# Side-chain swaps in an antibody against a KOW domain-containing protein

The target was a bacterial KOW domain-containing protein: MMELGTIVMVDHPRHPFNGSVGKVVGRRGNRTPDDMWILIYFASKMRSYLVPESILSVQTSGSAPDDKALH

The starting antibody Fv, with each chain numbered sequentially, was: VH: EVQLVESGGSVVQPGRALRLSCAASGITLSEYDIYWVRQAPGKGLEWLGVIKVRRGNTYYADSVKGRFTISRDNSKNTLYLQMNSLRIEDTAVYYCAKETDDFYAFTPALDVWGQGTTVTVSS VL: QSVLTQPRSVSGSPGQSVTISCTGTSSDVGRYNYVSWYQQHPGKAPKFMIYDVSKRASGVPDRFSGSKSGNTASLIISGLQAEDEADYYCSSSVSSSWIVFGGGTQLTVL

Computed backbone of the complex, before any changes:
């Protein structure tokens, strides 16, 4: 179960936002009994969209190799 | 122009194994959840299992769990159903089918089906 | 286990309307809009007709429609034509992974 504020990436090759990163800002009930509609704010788009939880990957910001910051 | 074509159905004895293929054209199979469904002679449709886009996870109906395995060869754009320990009640036409393109659909909905391949298990 | 109940057969005359029912439970059909309908002519693969209760698949004539009330979904076929004579299956899902099919309904056009 994703908590509000979790950073996630859309992870499905056919989804229009595949690869986009956003923040969980809400839940909107079940799509199926084992899959939930997650409301995600995408800063790059300045909008929130519903995405199935089953195609989201949790992003570990600030605690992984990315802390070694390459530009 | 999306097509799914099943092959590999034959007449086999109980206890034997058989591998079915589902070749796709017009889509990349790894981008869709793909289902196997069978239909025994004169009977209804029975869901058998699915291979999911995400990580290629597979799920099976209780009637075939442990005996049937779904796999995918992305380089050949082909799905396989490995059927082991076949029983007389596995006699059926076997279909593969893909989920709809509609990401706003609430359910698995199977918009393209193959024509089926026939498996007969008899002694 | 989960069972979707359909009548074994229904019939109608050309030009009339028929309704094919698909009864589930409050945990599936009654709770979610996860109902699809498939048409199958003898010797052919199932054809995708209706999904999400009432959305028509591409190319399906608008004389085919779907609805639900309570725990029962319905396929309604108006203006019956001879080619509508076929078996009809409903389906529902209780997960993102599997599908439950109804037992099928044989439609005869008299």
């Amino acid at each position: 179960m994703m908590e509000l504020g979790t950073i996630v990436m859309v992870d499905h090759p056919r989804h229009p936002f595949n690869g986009s990163v956003g923040k969980v800002v809400g839940r909107r009930g079940n799509r199926t009994p084992d899959d939930m509609w997650i409301l995600i704010y995408f800063a790059s788009k300045m909008r929130s969209y519903l995405v199935p939880e089953s195609i989201l990957s949790v992003q570990t910001s600030g605690s992984a190799p990315d802390d070694k910051a390459l530009h | 122009e999306v097509q799914l074509v099943e092959s590999g159905g034959s007449v086999v004895q109980p206890g034997r194994a058989l591998r079915l293929s589902c070749a796709a054209s017009g889509i990349t199979l790894s981008e869709y959840d793909i289902y196997w469904v069978r239909q025994a002679p004169g009977k209804g449709l029975e869901w058998l299992g699915v291979i999911k886009v995400r990580r290629g996870n597979t799920y099976y109906a209780d009637s075939v769990k442990g005996r049937f395995t779904i796999s995918r060869d992305n380089s050949k754009n082909t799905l396989y159903l490995q059927m082991n320990s076949l029983r007389i009640e596995d006699t059926a036409v076997y279909y593969c089918a893909k989920e709809t393109d509609d990401f706003y659909a609430f359910t698995p909905a199977l918009d393209v089906w193959g024509q089926g391949t026939t498996v007969t298990v008899s002694s | 286990q989960s069972v979707l109940t359909q009548p074994r057969s229904v019939s109608g005359s050309p030009g009339q309307s028929v309704t094919i029912s698909c009864t589930g439970t409050s945990s599936d059909v009654g709770r979610y809009n996860y109902v699809s309908w498939y048409q199958q002519h003898p010797g052919k693969a199932p054809k995708f007709m209706i999904y999400d209760v009432s959305k028509r698949a591409s190319g399906v004539p608008d004389r085919f429609s779907g609805s639900k009330s309570g725990n029962t979904a319905s396929l309604i076929i108006s203006g019956l034509q001879a080619e509508d004579e076929a078996d009809y299956y409903c389906s529902s899902s209780v997960s993102s992974s599997w599908i439950v099919f109804g037992g099928g309904t044989q439609l005869t056009v008299l």

All structures and binding effects here were computed, not measured.

## The CDR3 loops

The first design swapped heavy-chain Thr100 to Tyr, light-chain Ser95 to Gly and light-chain Ser96 to Gly. Thr100 and Ser95 only grazed the target, while Ser96 hydrogen-bonded to target Thr32 and Asp34. With these swaps in place, the antibody was predicted to bind more loosely, so the starting sequence remained the baseline. No reliable pose emerged. Adjacent glycines may have loosened the loop, but the tyrosine could also have been responsible.

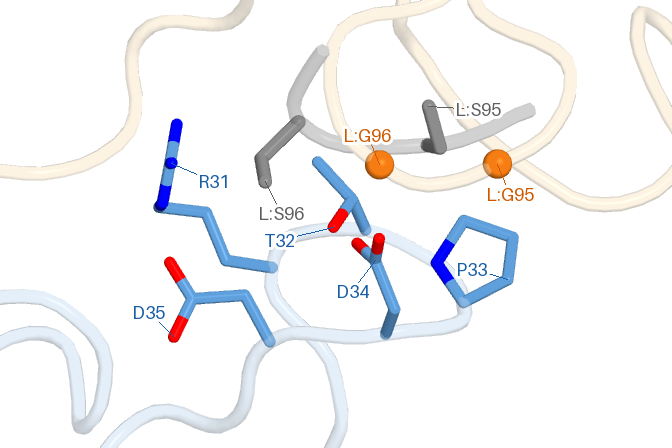
Light-chain Ser95 to Gly and Ser96 to Gly are overlaid on the earlier pose near target Thr32 to Asp34, with old side chains gray, new ones orange and target residues blue. The close-ups each come from a single predicted structure, whose polar contacts are dashed; the discussion ignores those that don't recur across predictions.

Next came heavy-chain Tyr104 to Trp, at a position with no stable target contact. With the larger ring, predicted binding was maintained, and the baseline kept its tyrosine. The pose was too uncertain to show what the tryptophan touched.

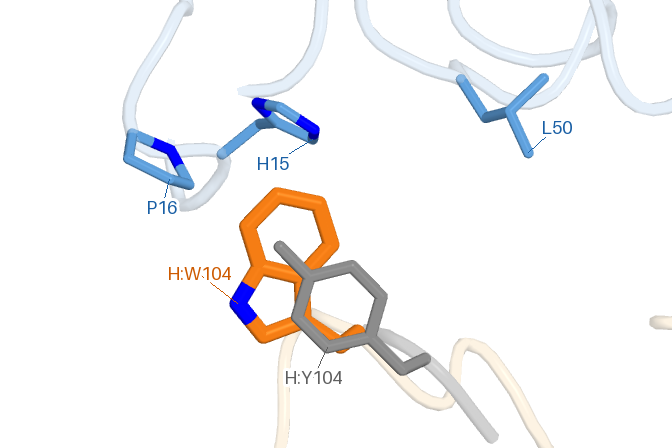
Heavy-chain Tyr104 to Trp is shown with target His15, Pro16 and Leu50.

## Heavy-chain CDR2 and CDR1

Heavy-chain Arg54 to Gly removed a side chain that hydrogen-bonded to target Ser57 and the backbone of target Ser54 and Leu56. In silico, it looked like a downgrade and was dropped. There was no dependable pose, but glycine probably gave up arginine's long reach to those partners and made the loop more flexible.

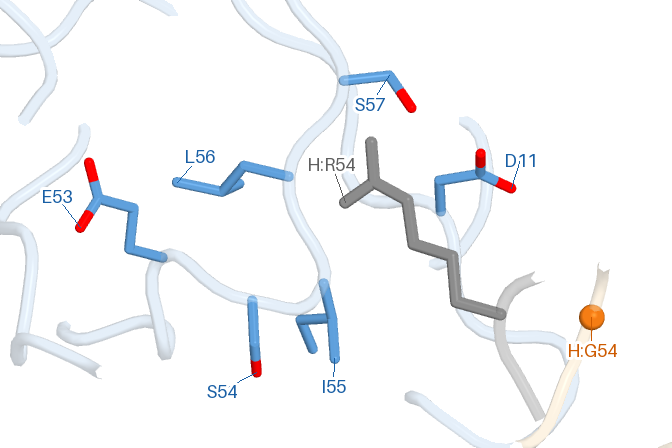
Heavy-chain Arg54 to Gly appears beside target Asp11, Ser54, Leu56 and Ser57.

Heavy-chain Asp33 to Glu lengthened an acid that had no consistent partner on the target. For this variant, the modelled interface bound about the same, and the swap was set aside. The pose shifted, giving Glu33 a salt bridge to target Arg31 but also placing it near the like charge of target Asp35. Heavy-chain Lys52 paired with that aspartate, while packing on target Pro13, Arg31 and Pro33 fell away. The gains and losses may have cancelled.

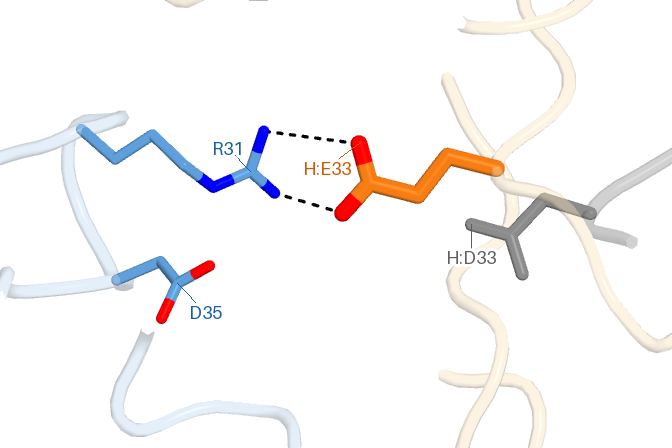
Heavy-chain Asp33 to Glu is drawn with target Arg31 and Asp35.

## Around target Arg14

One design combined heavy-chain Asp101 to Tyr, heavy-chain Phe103 to Leu and light-chain Ser95 to Pro. Phe103 lay against target His12, Arg14, His15 and Ile55, whereas the other two made only glancing contact. Introducing the trio lowered predicted affinity, so it was discarded. With no trustworthy pose, the cause stayed open: leucine lacks a flat aromatic face, but the lost charge or proline's backbone constraint could also have mattered.

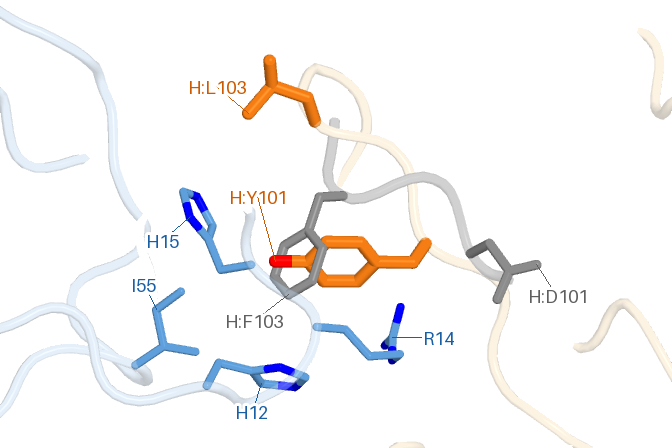
Heavy-chain Phe103 to Leu and Asp101 to Tyr are overlaid on the earlier pose with target His12, Arg14, His15 and Ile55.

Consider heavy-chain Thr100 to Ser, at a residue that just brushed target Arg14. It left computed binding essentially alone, and the baseline stood. Serine made the same faint contact, suggesting that threonine's methyl group contributed little.

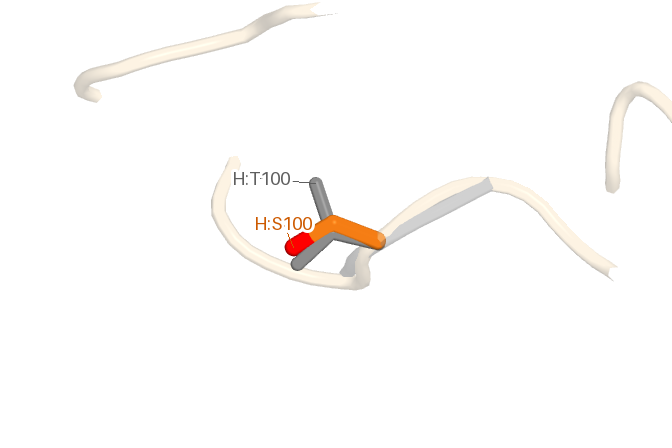
Heavy-chain Thr100 to Ser is shown with no target residue near enough to draw.

Heavy-chain Glu31 to Ser shortened a residue that rested on target Pro13 and Arg14 and made a backbone hydrogen bond to the latter. Once swapped, the antibody was expected to bind as before, and Glu31 stayed. Serine lost the Pro13 contact but kept both interactions with Arg14, plausibly because a backbone bond needs no particular side chain.

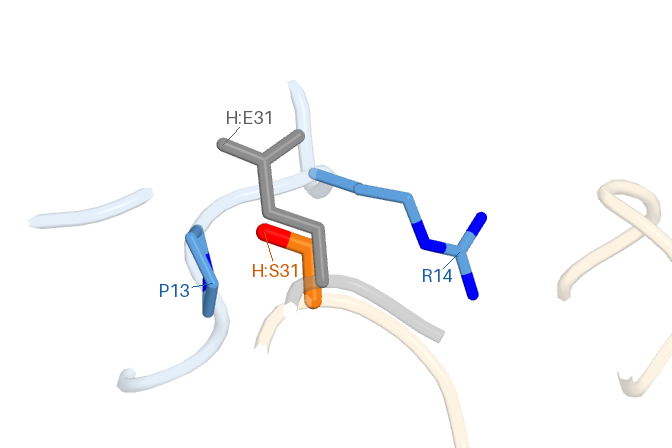
Heavy-chain Glu31 to Ser appears with target Pro13 and Arg14.

## Along target Arg31 to Trp37

Heavy-chain Lys52 to Arg was paired with light-chain Val94 to Ala. The lysine had no persistent contact, and the valine skimmed target Pro33. With both applied, predicted binding held level, and neither was kept. No clear pose was available to explain why.

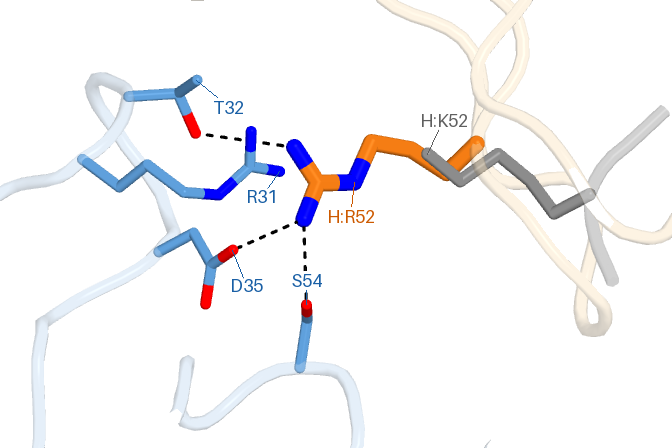
Heavy-chain Lys52 to Arg is shown near target Arg31, Thr32, Asp35 and Ser54.

Heavy-chain Phe106 to Lys replaced a ring that lightly touched target Arg31 and Trp37. Computationally it looked like a wash, leaving the baseline unchanged. The lysine could not be placed reliably, but tolerance of so different a side chain suggested that the ring was doing little in this baseline.

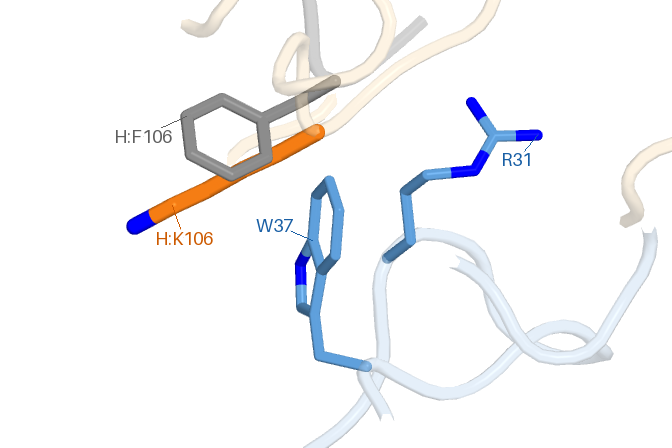
Heavy-chain Phe106 to Lys is drawn with target Arg31 and Trp37.

Light-chain Ser96 to Gln altered the residue that hydrogen-bonded to target Thr32 and Asp34. This interface was predicted to bind no differently, so serine remained. The pose was unresolved, though glutamine could in principle preserve backbone bonds and offer a polar group of its own.

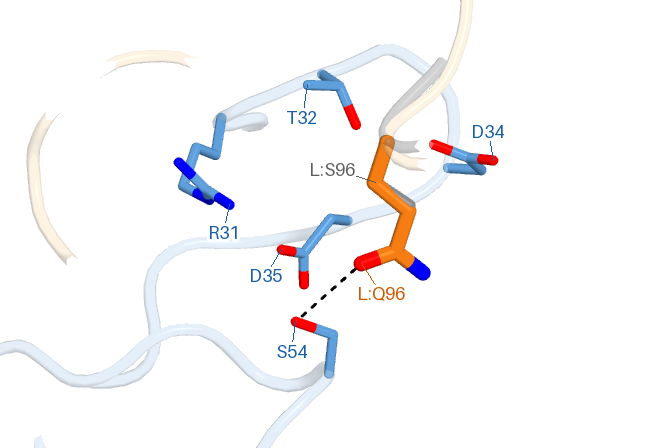
Light-chain Ser96 to Gln appears near target Arg31, Thr32, Asp34 and Asp35.

## Across the target's Arg14 and Arg31 loops

Heavy-chain Asp101 to Asn neutralized an acid at the fringe of target Arg14. Introducing it kept modelled affinity about where it was, and it was not adopted. Asn101 still hardly reached the arginine, so the charge probably mattered little here. Elsewhere, heavy-chain Tyr104 gained a hydrogen bond to target His15, while heavy-chain Phe103 slipped off target Arg14.

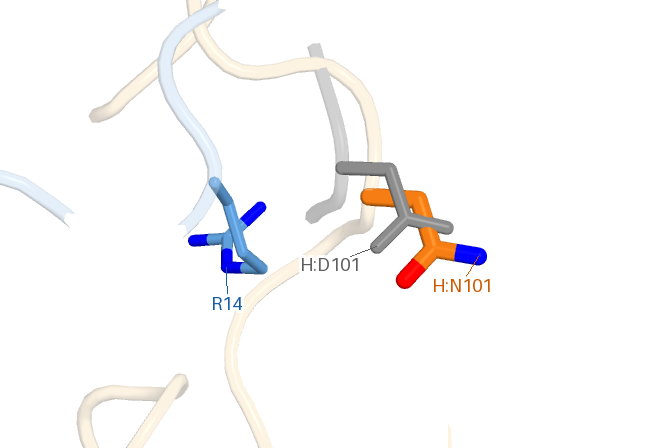
Heavy-chain Asp101 to Asn is shown beside target Arg14.

Now take heavy-chain Lys52 to Arg together with light-chain Tyr32 to Asn. The lysine lacked a regular partner, and the tyrosine leaned on target Pro33. The pair improved predicted binding and became the baseline.

In a shifted pose, Asn32 made no lasting contact, while Arg52 formed a salt bridge with target Asp35 and a hydrogen bond with target Ser54, despite lying near the positive target Arg31. That target arginine gained salt bridges to heavy-chain Asp33 and Glu99, the latter leaving target Arg14. Better charge pairing may explain the gain, but Arg52 cannot take sole credit, since its earlier pairing had made no difference.

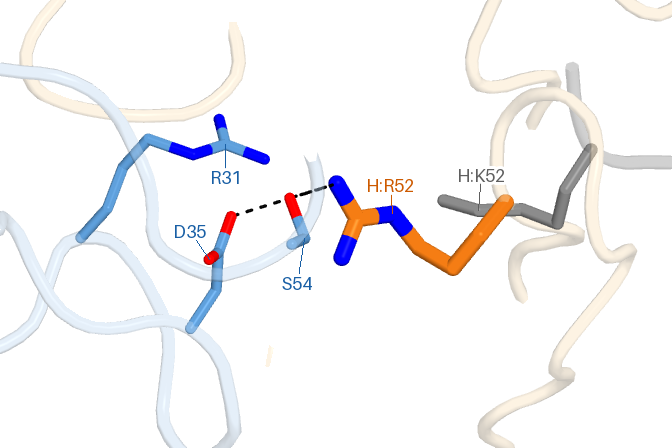
Heavy-chain Lys52 to Arg is drawn with target Arg31, Asp35 and Ser54.

## Heavy-chain CDR3 and light-chain CDR1

Heavy-chain Phe103 to Gly removed the ring that now sat against target His12, Arg14, His15 and Pro16. Once it was gone, the antibody was predicted to bind far more loosely, and the swap was rejected. No convincing pose remained. The ring likely served as an anchor, covering the target's histidine-bearing loop with a broad surface that glycine could not supply.

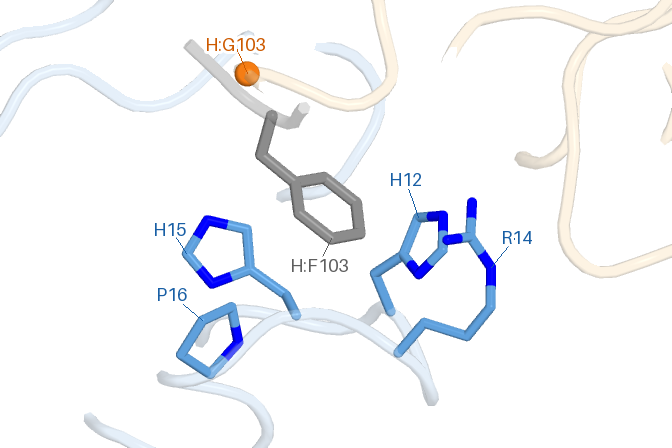
Heavy-chain Phe103 to Gly is overlaid on the earlier pose with target His12, Arg14, His15 and Pro16.

Light-chain Arg31 to Thr changed a residue with no sustained hold on the target. With threonine there, computed binding was preserved, and the baseline stayed put. The new residue also stood clear, which fit the result, although heavy-chain Glu99 lost its salt bridge to target Arg31.

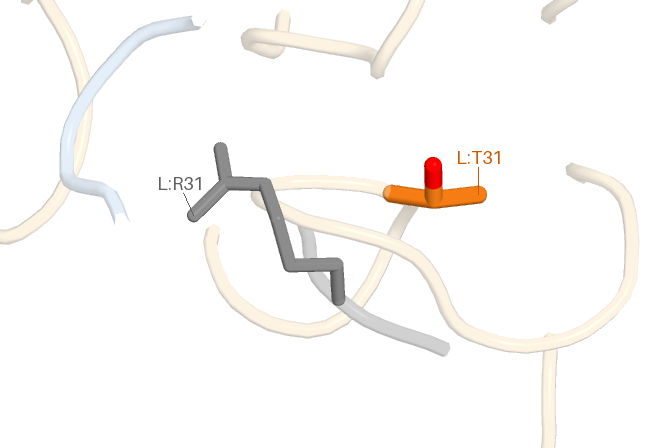
Light-chain Arg31 to Thr is shown with the old binder laid onto the new pose and no target residue close enough to draw.

Heavy-chain Tyr104 to Trp was then tried on this baseline, where the tyrosine only skirted target His15, Phe17, Trp37, Tyr49 and Leu50. In silico it looked like an upgrade, and it was carried forward. Trp104 nestled against target His15, Pro16, Phe17 and Leu50 and hydrogen-bonded to the Leu50 backbone. Tryptophan's wide ring and NH donor seemed to suit this largely nonpolar patch. The same swap had been neutral in the starting design, so its benefit probably depended on the shifted pose.

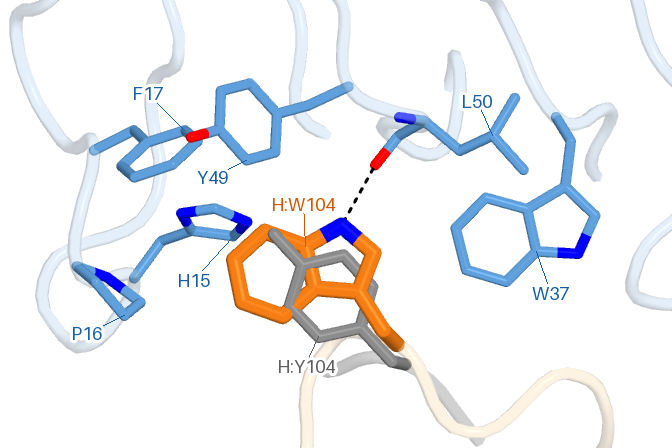
Heavy-chain Tyr104 to Trp appears among target His15, Pro16, Phe17, Trp37, Tyr49 and Leu50.

## Heavy-chain CDR1 and its neighbours

Another design joined heavy-chain Tyr32 to His with heavy-chain Phe103 to Asp. Both rings touched target Arg14, and Phe103 also covered target His12, His15 and Pro16. The modelled interface bound far worse, and both rings were retained. Without a credible pose the swaps could not be separated, but the result echoed the glycine design. A small acid seemed a poor substitute for Phe103, even beside an arginine.

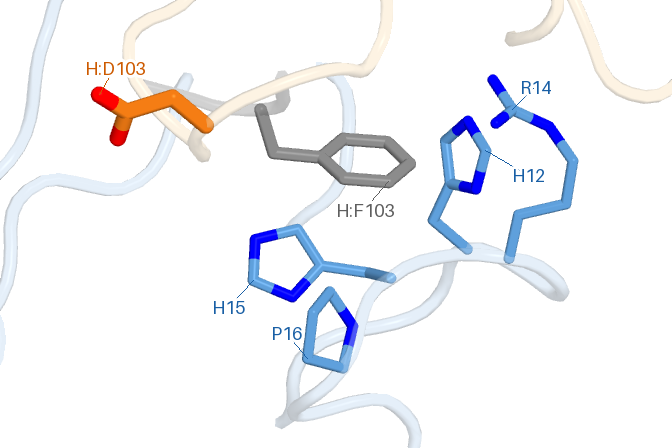
Heavy-chain Phe103 to Asp is overlaid on the earlier pose near target His12, Arg14, His15 and Pro16.

Heavy-chain Asp33 to Glu came up again, with the aspartate now salt-bridged to target Arg31. Introducing it raised predicted affinity, and it entered the baseline. Glu33 kept the bridge despite the nearby negative charge of target Asp35. Heavy-chain Glu99 switched from target Arg31 back to Arg14, light-chain Ser93 gained a hydrogen bond to the target's Arg31 backbone, and heavy-chain Arg55 lost one to the target's Ser54 backbone.

The longer acid may have freed Glu99 to serve the other arginine. In the starting design, the same swap had come with packing losses that perhaps masked any benefit.

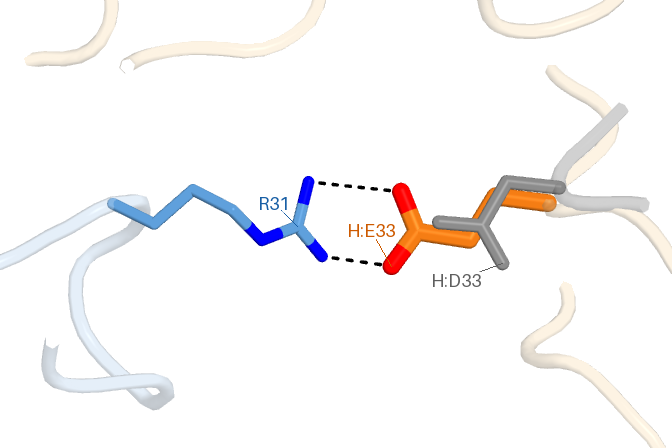
Heavy-chain Asp33 to Glu is shown with target Arg31.

## Around target Thr32 to Asp34

Heavy-chain Thr107 to Val was combined with light-chain Val94 to Ala and light-chain Trp98 to Leu. Thr107 grazed target Arg31 and Val94 grazed target Pro33, while Trp98 lay on target Thr32 and Pro33 and hydrogen-bonded to target Asp34. Together the swaps improved computed binding, and all were kept.

Val107 and Ala94 remained marginal, and Leu98 preserved the packing without the hydrogen bond. Heavy-chain Arg52 gained a hydrogen bond to target Thr32 and a salt bridge to target Asp34, which also accepted a hydrogen bond from heavy-chain Tyr59. The light-chain Ser93 bond was lost. The smaller leucine may have made room for these new partners, though no design tested it alone.

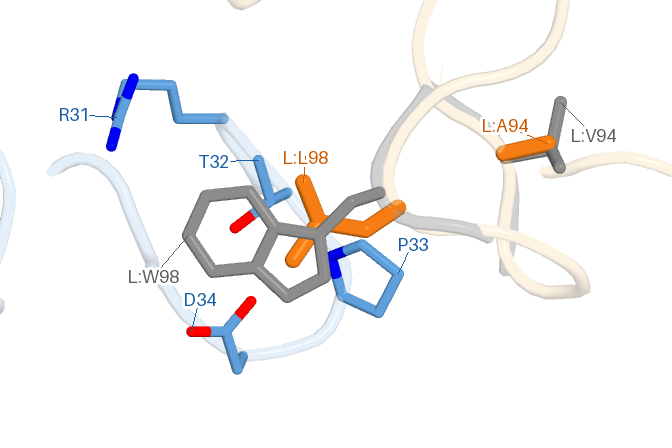
Light-chain Trp98 to Leu and Val94 to Ala are drawn with target Arg31, Thr32, Pro33 and Asp34.

## The whole interface

That design was the best overall, predicted to bind far better than the start: VH: EVQLVESGGSVVQPGRALRLSCAASGITLSEYEIYWVRQAPGKGLEWLGVIRVRRGNTYYADSVKGRFTISRDNSKNTLYLQMNSLRIEDTAVYYCAKETDDFWAFVPALDVWGQGTTVTVSS VL: QSVLTQPRSVSGSPGQSVTISCTGTSSDVGRNNYVSWYQQHPGKAPKFMIYDVSKRASGVPDRFSGSKSGNTASLIISGLQAEDEADYYCSSSASSSLIVFGGGTQLTVL

It carried heavy-chain Asp33 to Glu, Lys52 to Arg, Tyr104 to Trp and Thr107 to Val, plus light-chain Tyr32 to Asn, Val94 to Ala and Trp98 to Leu.

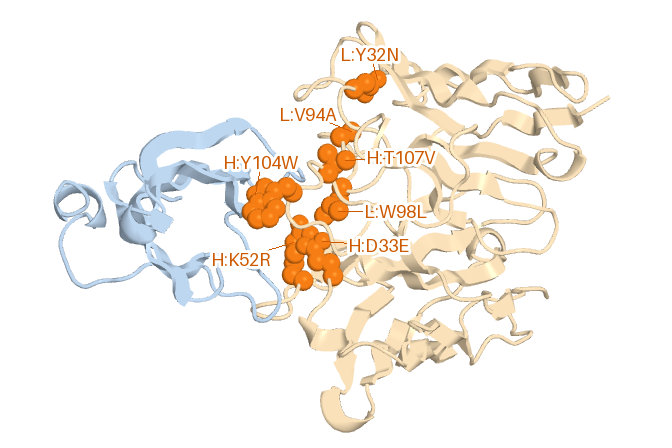
The whole final complex shows the target in pale blue, the binder in pale orange and side chains that differ from the start as orange spheres.

The predictions favored large aromatics in heavy-chain CDR3: Phe103 against the target loop from His12 to Pro16, and Trp104 against target His15, Pro16, Phe17, Trp37 and Leu50. Around them they favored complementary charges. Heavy-chain Glu33 met target Arg31, and heavy-chain Glu99 and Asp101 met target Arg14. Heavy-chain Arg52 and Arg54 paired with target Asp34 and Asp11, respectively. At light-chain position 98, a medium-sized nonpolar side chain was enough to cover target Thr32 and Pro33.

The predictions argued most clearly against stripping the side chain from heavy-chain Phe103 or Arg54. Glycine or proline in light-chain CDR3 also appeared in designs with weaker predicted binding, though only alongside other swaps. Most single swaps at the fringe changed little, but heavy-chain Trp104 and Glu33 went from neutral to favored once the pose had moved, so a neutral swap can be worth retesting on a new baseline.